Engineer: The target is a polymerase beta nucleotidyltransferase domain-containing protein from Candidatus Taylorbacteria, possibly just one domain of it.

Target sequence: MEIEEVKKEVVKILKDELPRGYAAFFFGSRVTGTASERADLDVGIEQDNGKVIPFEIMSKIKGGIESLPTLFTIDVVDFSTLSDDFKKVAKQTIETIICV

Starting nanobody, numbered sequentially along the chain: QVQLVESGGGLVQAGGSLRLSCAASGSLFSNNDLGWYRQAPGKQRELVAAISDGHITAYADSVKGRFTISRDNAKNTVYLQMNSLKPGDTAVYYCNLYQYINGKSYDYWGQGTQVTVSS

The two are predicted to dock like this:
């Protein structure tokens, strides 16, 4: 699968699995324009309440992503576990998937 | 419980390169993030780059494309490769370890290493 097709499948999984009150976005080198062809695809997820994402939701998302027929590494990050400074820097440039 | 020791700072001409290292002891093998902050005289400390235990990175806009953060979990060490240095990069650089455990966050800091970029 090409990266754009992978991104479309990731978006479908996120929209299928995430309840109301969640935001999701791509971030990292593939969004900021510093990515190599082999760079990871980084996905950020957070609840509007700031709480840790339930294990069941994350497990379903990661399971769906691991089933994709791709060699790209796709990292799924619960932003509630990152420092405020990390979040501010990572969010300077994002590609929004789901708005709160 | 966590100790951080920076090295690799110094004086370098504009356009040059430096590699900072930070050796950490303690709980680096759990869910933790490592980062480099910098503080120039009269300015607030700012995050320069961070890397998660899963190797997810974030960079301040001012250093994107010039700096690379990496970690070696076997050595409990985080690195900052700084290329194409500019006088505006002059600062004390601090290593940071961040842990999120049981709903609480913890920050640990090194003593800092001076980087001076001459024009």
């Amino acid at each position: 699968m090409e990266i754009e097709e992978v991104k479309k499948e990731v978006v479908k999984i996120l929209k299928d699995e995430l309840p109301r009150g969640y935001a999701a976005f791509f971030f990292g080198s593939r969004v900021t324009g510093t990515a190599s062809e082999r760079a990871d695809l980084d996905v950020g997820i957070e609840q509007d309440n700031g709480k840790v994402i339930p294990f069941e939701i994350m497990s379903k998302i990661k399971g769906g992503i691991e089933s994709l027929p791709t060699l790209f590494t796709i990292d799924v990050v619960d932003f509630s576990t990152l420092s405020d400074d990390f979040k501010k820097v990572a969010k300077q440039t994002i590609e929004t998937i789901i708005c709160v | 419980q966590v100790q951080l020791v920076e090295s690799g700072g110094g004086l370098v001409q504009a356009g040059g390169s430096l590699r900072l290292s930070c050796a950490a002891s303690g709980s680096l093998f759990s869910n933790n993030d490592l980062g480099w902050y910098r503080q120039a005289p009269g300015k607030q400390r700012e995050l320069v780059a961070a890397i998660s235990d899963g190797h997810i990175t974030a960079y301040a806009d001012s250093v994107k494309g010039r700096f690379t953060i990496s970690r070696d979990n076997a050595k409990n060490t985080v690195y900052l490769q700084m290329n194409s240095l500019k006088p505006g990069d002059t600062a004390v650089y601090y290593c940071n370890l961040y842990q999120y455990i049981n709903g609480k966050s913890y920050d640990y800091w090194g003593q800092g290493t001076q980087v001076t970029v001459s024009s």

Analyst: All the structures and outcomes here are model predictions, untested by experiment.

Engineer: What happens with phenylalanine in place of the binder's Tyr98?

Analyst: Tyr98, in CDR3, packs against the target's Leu82 and Ser83. The design ranks worse than the starting nanobody, which stays the parent. It has no reliably predicted binding mode. Only a hydroxyl is removed, so that group may help position the loop.

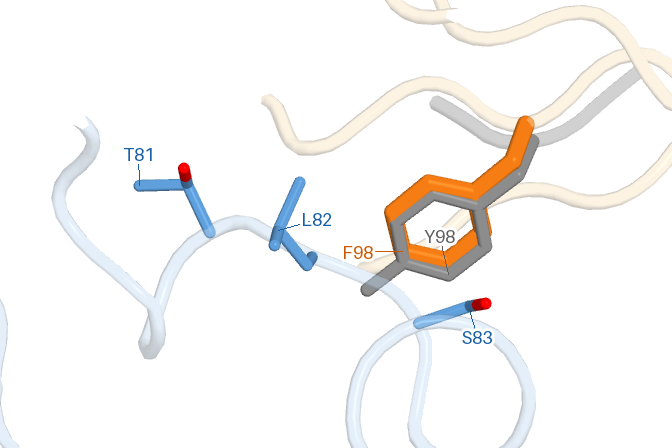
Phenylalanine in place of Tyr98 near target Thr81, Leu82 and Ser83, with the old side chain gray, the new one orange and target residues blue. Here and below, any dashes link polar atoms that lie close in one sampled model; the discussion ignores those that don't recur across predictions.

Engineer: And valine in place of Ile56?

Analyst: This CDR2 residue rests on the target's Phe27, Asp75 and Val77. The mutation is predicted to be helpful, and the design becomes the parent. Valine keeps the same partners with one carbon fewer, so perhaps the shorter branched side chain fits more comfortably.

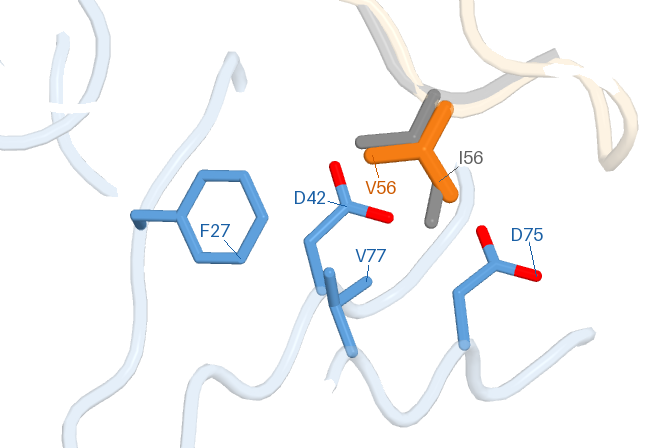
Valine in place of Ile56, with target Phe27, Asp42, Asp75 and Val77.

Engineer: What about serine in place of Asp33, in CDR1?

Analyst: Asp33 only grazes the target's Thr81, Leu82 and Phe86. The predicted effect is negative, so the aspartate stays. Serine brushes Phe86 alone, though such faint contacts hardly explain the result.

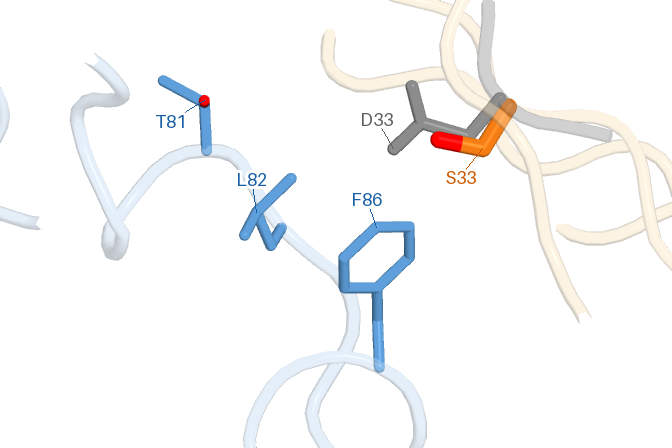
Serine in place of Asp33, with target Thr81, Leu82 and Phe86.

Engineer: Suppose we put phenylalanine in place of Tyr59 and valine in place of Tyr98.

Analyst: Tyr59, in CDR2, skims the target's Val89 and Gln92, while Tyr98 lies against Leu82 and Ser83. This design is far inferior by the score and is dropped. Its position on the target is uncertain. Valine lacks tyrosine's reach and hydroxyl, a plausible cause, but the mutations aren't separated.

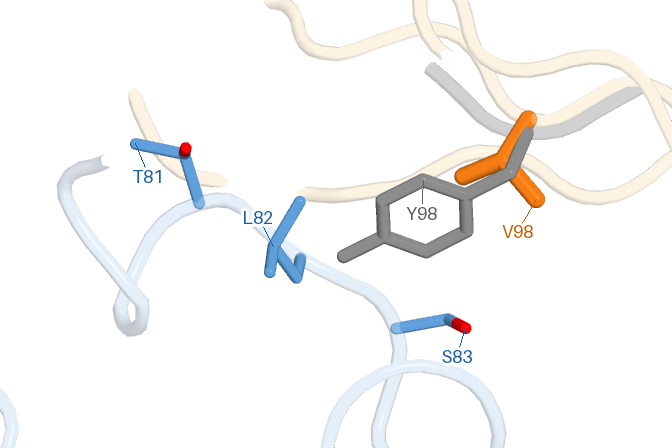
Valine in place of Tyr98, laid onto the parent's pose, with target Thr81, Leu82 and Ser83.

Engineer: How does valine in place of Ala58 fare?

Analyst: In the parent, this CDR2 alanine touches Phe86 and Ala90 on a target helix. The mutation is predicted to be harmless, ranking about the same, and isn't kept. Valine also reaches the target's Val89, but that extra hydrophobic contact brings no evident advantage here.

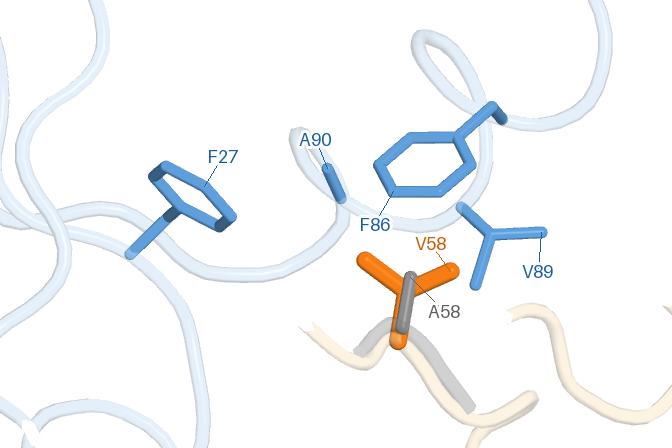
Valine in place of Ala58, with target Phe27, Phe86, Val89 and Ala90.

Engineer: And serine in place of Asp53?

Analyst: Asp53, also in CDR2, has no lasting contact with the target. The design ranks better and takes over as parent. Serine has none either, so contacts don't explain the gain. Removing a negative charge from a loop that faces the target's Asp75 might contribute.

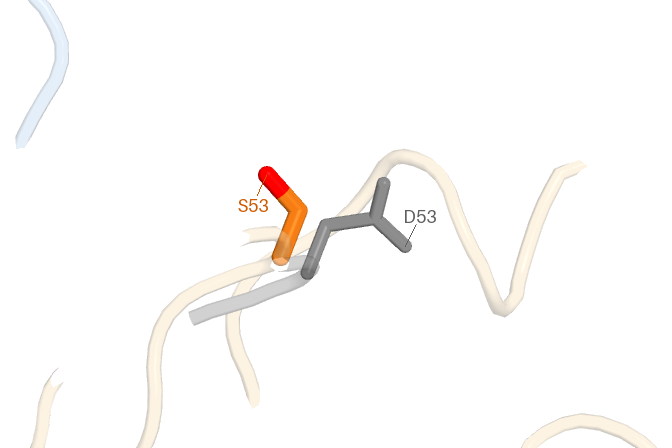
Serine in place of Asp53, with no target residue close enough to draw.

Engineer: Take these together: leucine in place of Ile51, isoleucine in place of Val56, serine in place of Tyr59 and phenylalanine in place of Tyr98.

Analyst: On the target, Ile51 grazes Phe86, and Tyr59 grazes Val89 and Gln92. Val56 packs against Phe27, Asp75 and Val77, and Tyr98 against Leu82 and Ser83. The predicted effect is strongly negative, and the parent stands. No dependable pose emerges. Isoleucine at 56 and phenylalanine at 98 have each been the poorer option already, but the blame can't be divided.

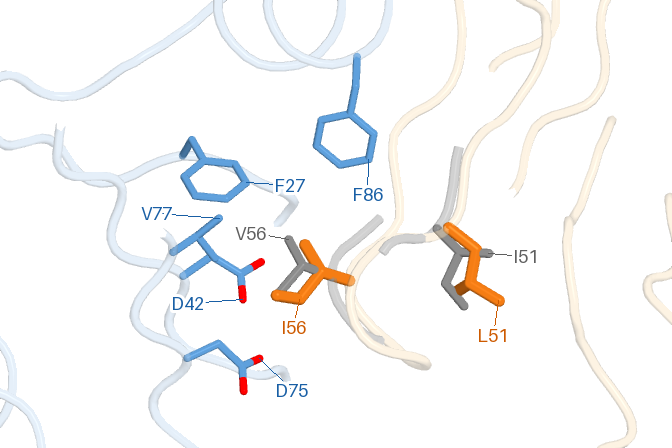
Isoleucine in place of Val56 and leucine in place of Ile51, with target Phe27, Asp42, Asp75, Val77 and Phe86.

Engineer: What does tryptophan in place of Tyr98 do?

Analyst: The tyrosine still sits against the target's Leu82 and Ser83. The design ranks far worse and is set aside. It can't be placed on the target with confidence. Being aromatic apparently isn't enough: the double ring may be too bulky, and it has no hydroxyl.

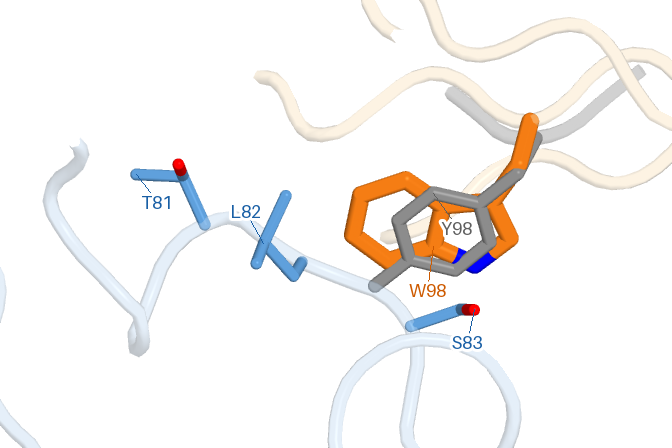
Tryptophan in place of Tyr98, with target Thr81, Leu82 and Ser83.

Engineer: And phenylalanine in place of Tyr98 alone, now that the parent carries Val56 and Ser53?

Analyst: Tyr98 has the same target partners, Leu82 and Ser83. The mutation is predicted to be harmful, so tyrosine remains. This time the pose holds and the ring packs on both residues, which points to the missing hydroxyl as the cost.

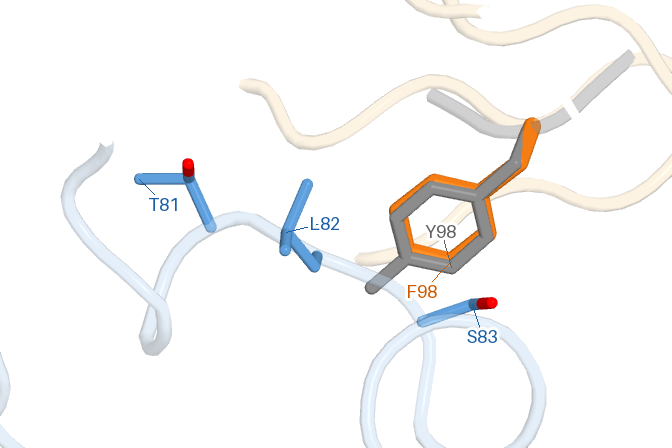
Phenylalanine in place of Tyr98, with target Thr81, Leu82 and Ser83.

Engineer: What about threonine in place of Ser52, with valine in place of Ala58?

Analyst: Both CDR2 residues touch the target's Phe86, and Ala58 also meets Ala90. The pair is superior by the score, and both mutations enter the parent. Thr52 stays on Phe86, Val58 adds the target's Val89, and Tyr98 gains hydrogen bonds to the target backbone at Thr81 and Leu82. Slightly fuller packing around Phe86 may seat the binder better. Valine alone made no difference earlier, so threonine or the combination probably matters.

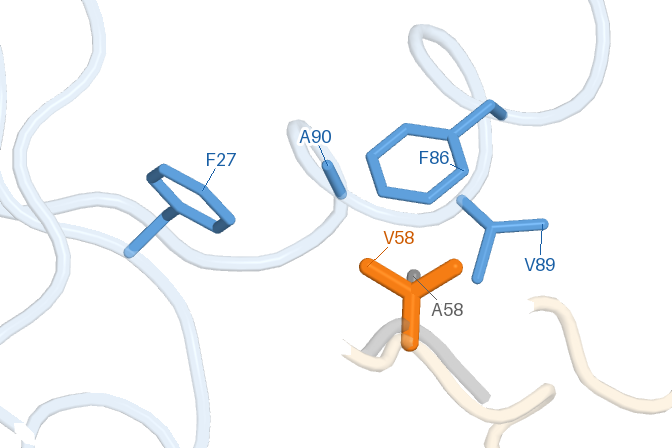
Valine in place of Ala58, with target Phe27, Phe86, Val89 and Ala90.

Engineer: Consider valine in place of both Asp33 and Ala50, phenylalanine in place of Tyr98 and aspartate in place of Tyr100.

Analyst: Asp33 skims the target's Leu82, and Ala50 packs on its Phe86. Tyr98 has its backbone bonds and packing, and Tyr100 lies against the target's Val52 and Thr81. The set is predicted to be very harmful and is discarded. The pose becomes unreliable. Phenylalanine can't make those hydrogen bonds, and aspartate puts a charge where a ring met valine, though any of the mutations could contribute.

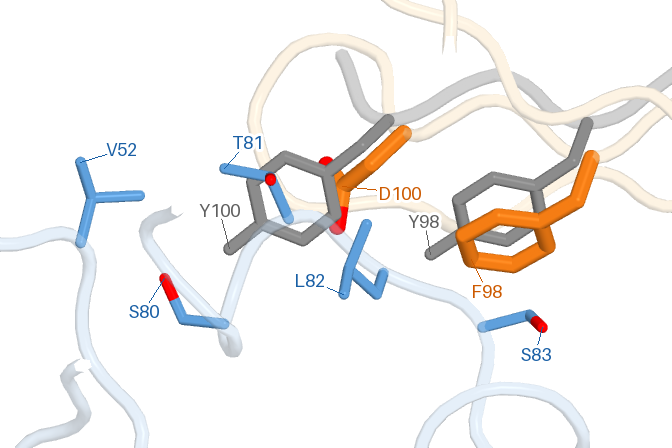
Phenylalanine in place of Tyr98 and aspartate in place of Tyr100, with target Val52, Ser80, Thr81, Leu82 and Ser83.

Engineer: How about phenylalanine in place of Asp33 and alanine in place of Val56?

Analyst: Asp33 lightly touches the target's Leu82, while Val56 covers Phe27, Asp75 and Val77. The design is far inferior by the score, so neither mutation is kept. There is no trustworthy pose to inspect. Alanine may leave a gap, the new ring may crowd the interface, or both.

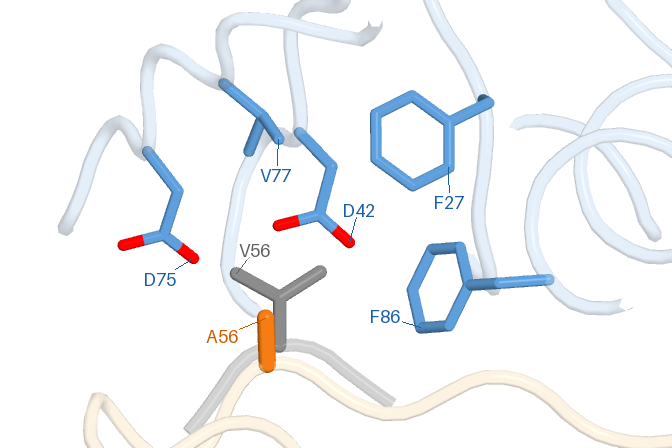
Alanine in place of Val56, laid onto the parent's pose, with target Phe27, Asp42, Asp75, Val77 and Phe86.

Engineer: And glutamate in place of Gln99?

Analyst: This CDR3 glutamine makes no consistent contact with the target. The predicted effect is neutral, and the parent is unchanged. Glutamate doesn't engage the target either, which probably explains why the charge is tolerated.

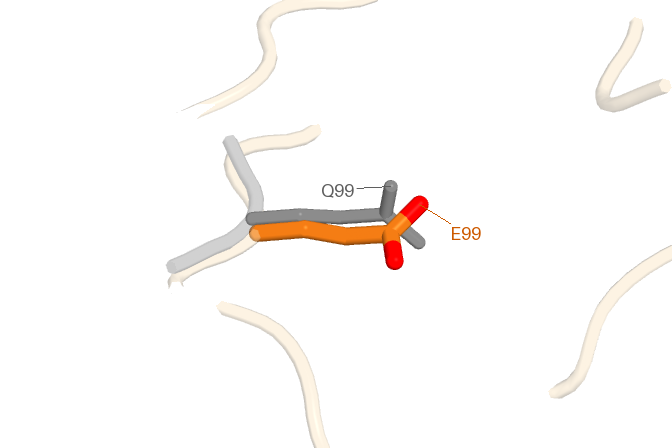
Glutamate in place of Gln99, with no target residue close enough to draw.

Engineer: What comes of alanine in place of Ser30, arginine in place of His55, phenylalanine in place of Tyr100 and tyrosine in place of Ile101?

Analyst: Of these, only Tyr100 has steady target partners, Val52 and Thr81. The predicted effect is positive, and all four mutations pass into the parent. Phe100 keeps that packing, while the others still make no stable contact. The hydroxyl at 100 therefore looks dispensable, but no single mutation can be credited.

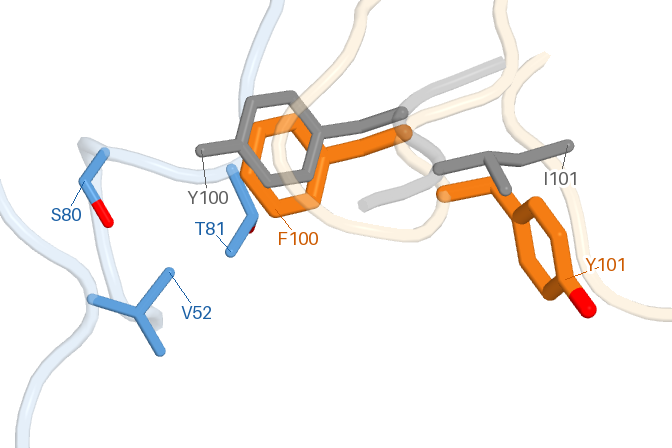
Phenylalanine in place of Tyr100 and tyrosine in place of Ile101, with target Val52, Ser80 and Thr81.

Engineer: Now take isoleucine in place of Thr52, proline in place of Gly54, threonine in place of Val58 and tyrosine in place of Phe100.

Analyst: Thr52 rests on the target's Phe86, and Gly54 has no steady partner. Val58 meets the target's Phe27, Phe86, Val89 and Ala90, and Phe100 its Val52 and Thr81. The design ranks far worse and isn't adopted.

Ile52 moves to the target's Val77 and Leu82, Pro54 grazes Asp75, Thr58 retains only Ala90, and Tyr100 packs as the phenylalanine did. The binder's Asp33, Tyr37 and Leu47 now meet Phe86, while Val56 loses Val77 and Tyr98 loses its bond to Leu82. The packing around Phe86 seems to rearrange, and polar threonine probably suits that hydrophobic patch poorly.

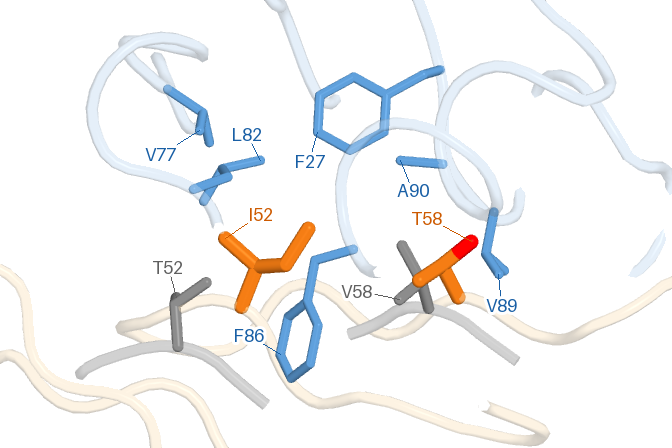
Threonine in place of Val58 and isoleucine in place of Thr52, with target Phe27, Val77, Leu82, Phe86, Val89 and Ala90.

Engineer: And isoleucine in place of Thr52 with leucine in place of Val56?

Analyst: Thr52 touches the target's Phe86, and Val56 its Phe27, Asp75 and Val77. The predicted effect is strongly negative, leaving the parent as it is. Ile52 shifts to the target's Leu82, and Leu56 lies against Asp42 and Asp75, poor company for a hydrocarbon. Phe86 again meets the binder's Asp33, Tyr37 and Leu47, losing Val58, and Tyr98's bond to Leu82 disappears. Both designs with Ile52 show a similar shift, which casts suspicion on its bulk without isolating it.

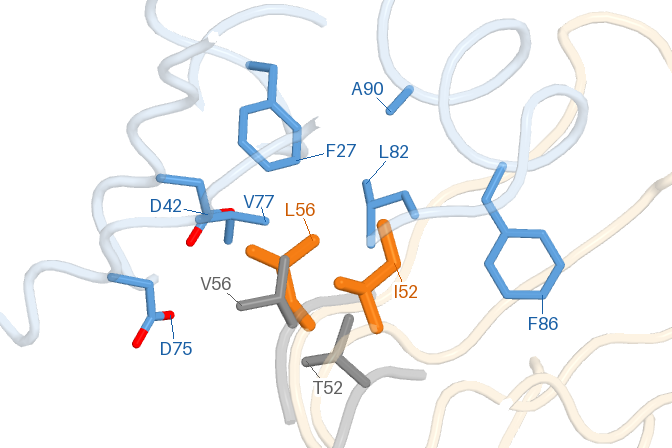
Leucine in place of Val56 and isoleucine in place of Thr52, with target Phe27, Asp42, Asp75, Val77, Leu82, Phe86 and Ala90.

Engineer: What about asparagine in place of Tyr59 and arginine in place of Tyr98?

Analyst: Tyr59 skims the target's Val89. Tyr98 packs on Leu82 and Ser83 and bonds to the Leu82 backbone. The pair is predicted to be very harmful and is rejected. Arg98 keeps the packing but bonds to the target's Thr81 backbone instead. Asn59 grazes Val89 and Gln92, and the binder's Asp61 gains packing and a backbone hydrogen bond with Gln92. A flexible, charged chain may be a poor substitute for tyrosine's rigid ring, though Asn59 could share the blame.

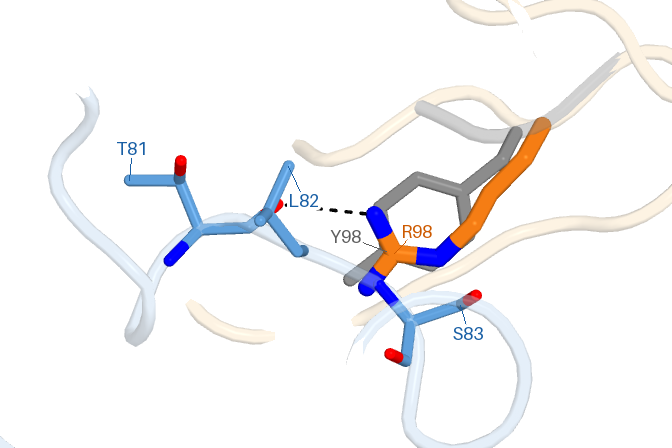
Arginine in place of Tyr98, with target Thr81, Leu82 and Ser83.

Engineer: How does tryptophan in place of Val58 do?

Analyst: Val58 nestles among the target's Phe27, Phe86, Val89 and Ala90. The design is far inferior by the score, so valine stays. Tryptophan keeps only Phe86 and Val89, and Thr52 loses Phe86, although the binder's Lys64 gains a hydrogen bond to the target's Thr32. The ring is probably too large and displaces the surrounding packing.

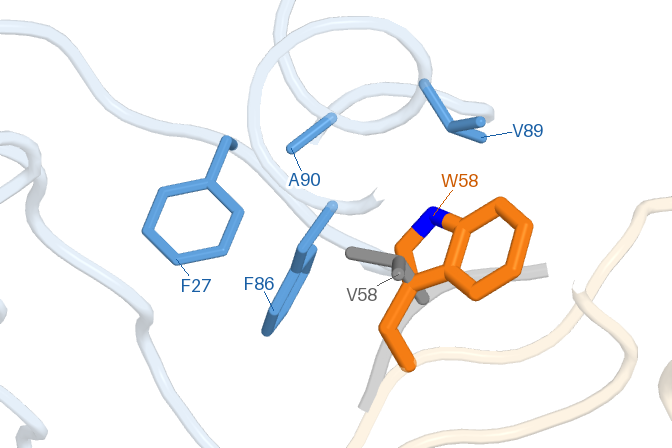
Tryptophan in place of Val58, with target Phe27, Phe86, Val89 and Ala90.

Engineer: And alanine in place of Asp33 with asparagine in place of Tyr98?

Analyst: Asp33 brushes the target's Leu82, while Tyr98 bonds to that residue's backbone and packs on it and Ser83. The design ranks far worse, and the parent is retained. Ala33 has no steady contact, and Asn98 merely grazes Ser83. Asparagine can donate hydrogen bonds but is probably too short here, and losing Asp33 may add to the cost.

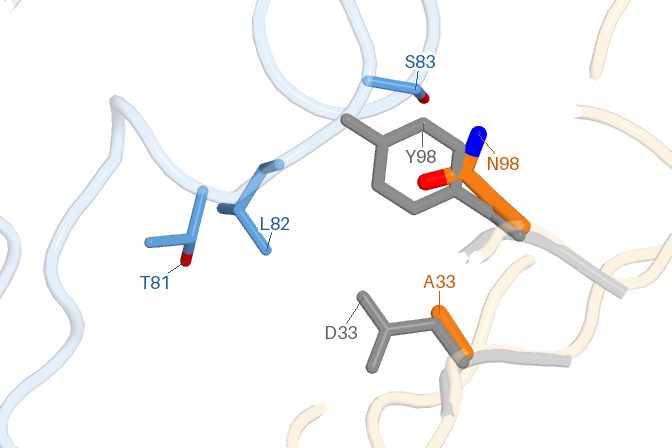
Asparagine in place of Tyr98 and alanine in place of Asp33, with target Thr81, Leu82 and Ser83.

Engineer: Which design comes out best overall?

Analyst: The one carrying Ala30, Thr52, Ser53, Arg55, Val56, Val58, Phe100 and Tyr101. It ranks far better than the start, and its interface is confidently predicted.

Final sequence: QVQLVESGGGLVQAGGSLRLSCAASGSLFANNDLGWYRQAPGKQRELVAAITSGRVTVYADSVKGRFTISRDNAKNTVYLQMNSLKPGDTAVYYCNLYQFYNGKSYDYWGQGTQVTVSS

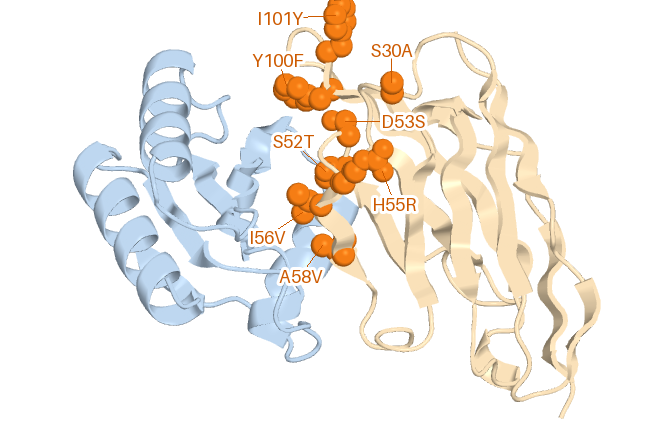
The final complex, with the target pale blue, the binder pale orange and the side chains that differ from the start as orange spheres.

Engineer: So what does this target want from a binder?

Analyst: The predictions favor compact side chains around the target's Phe86: Ala50, Thr52 and Val58, with Val58 also reaching Phe27, Val89 and Ala90. At binder position 56 they favor valine, against the target's Phe27, Asp75 and Val77. In the framework, Tyr37 hydrogen-bonds to the target's Asp85 and Leu47 packs on Asp85 and Val89, though neither was varied.

In CDR3, they favor tyrosine at 98, which combines ring packing on the target's Leu82 and Ser83 with a hydrogen bond to the Leu82 backbone. Position 100 takes an aromatic ring against the target's Val52 and Thr81, with no apparent need for a hydroxyl.

They argue against replacing Tyr98 or putting tryptophan at 58 and, less directly, against larger side chains at 52 and 56. Asp33 is also best left alone, since every design that changes it ranks worse despite its faint contacts.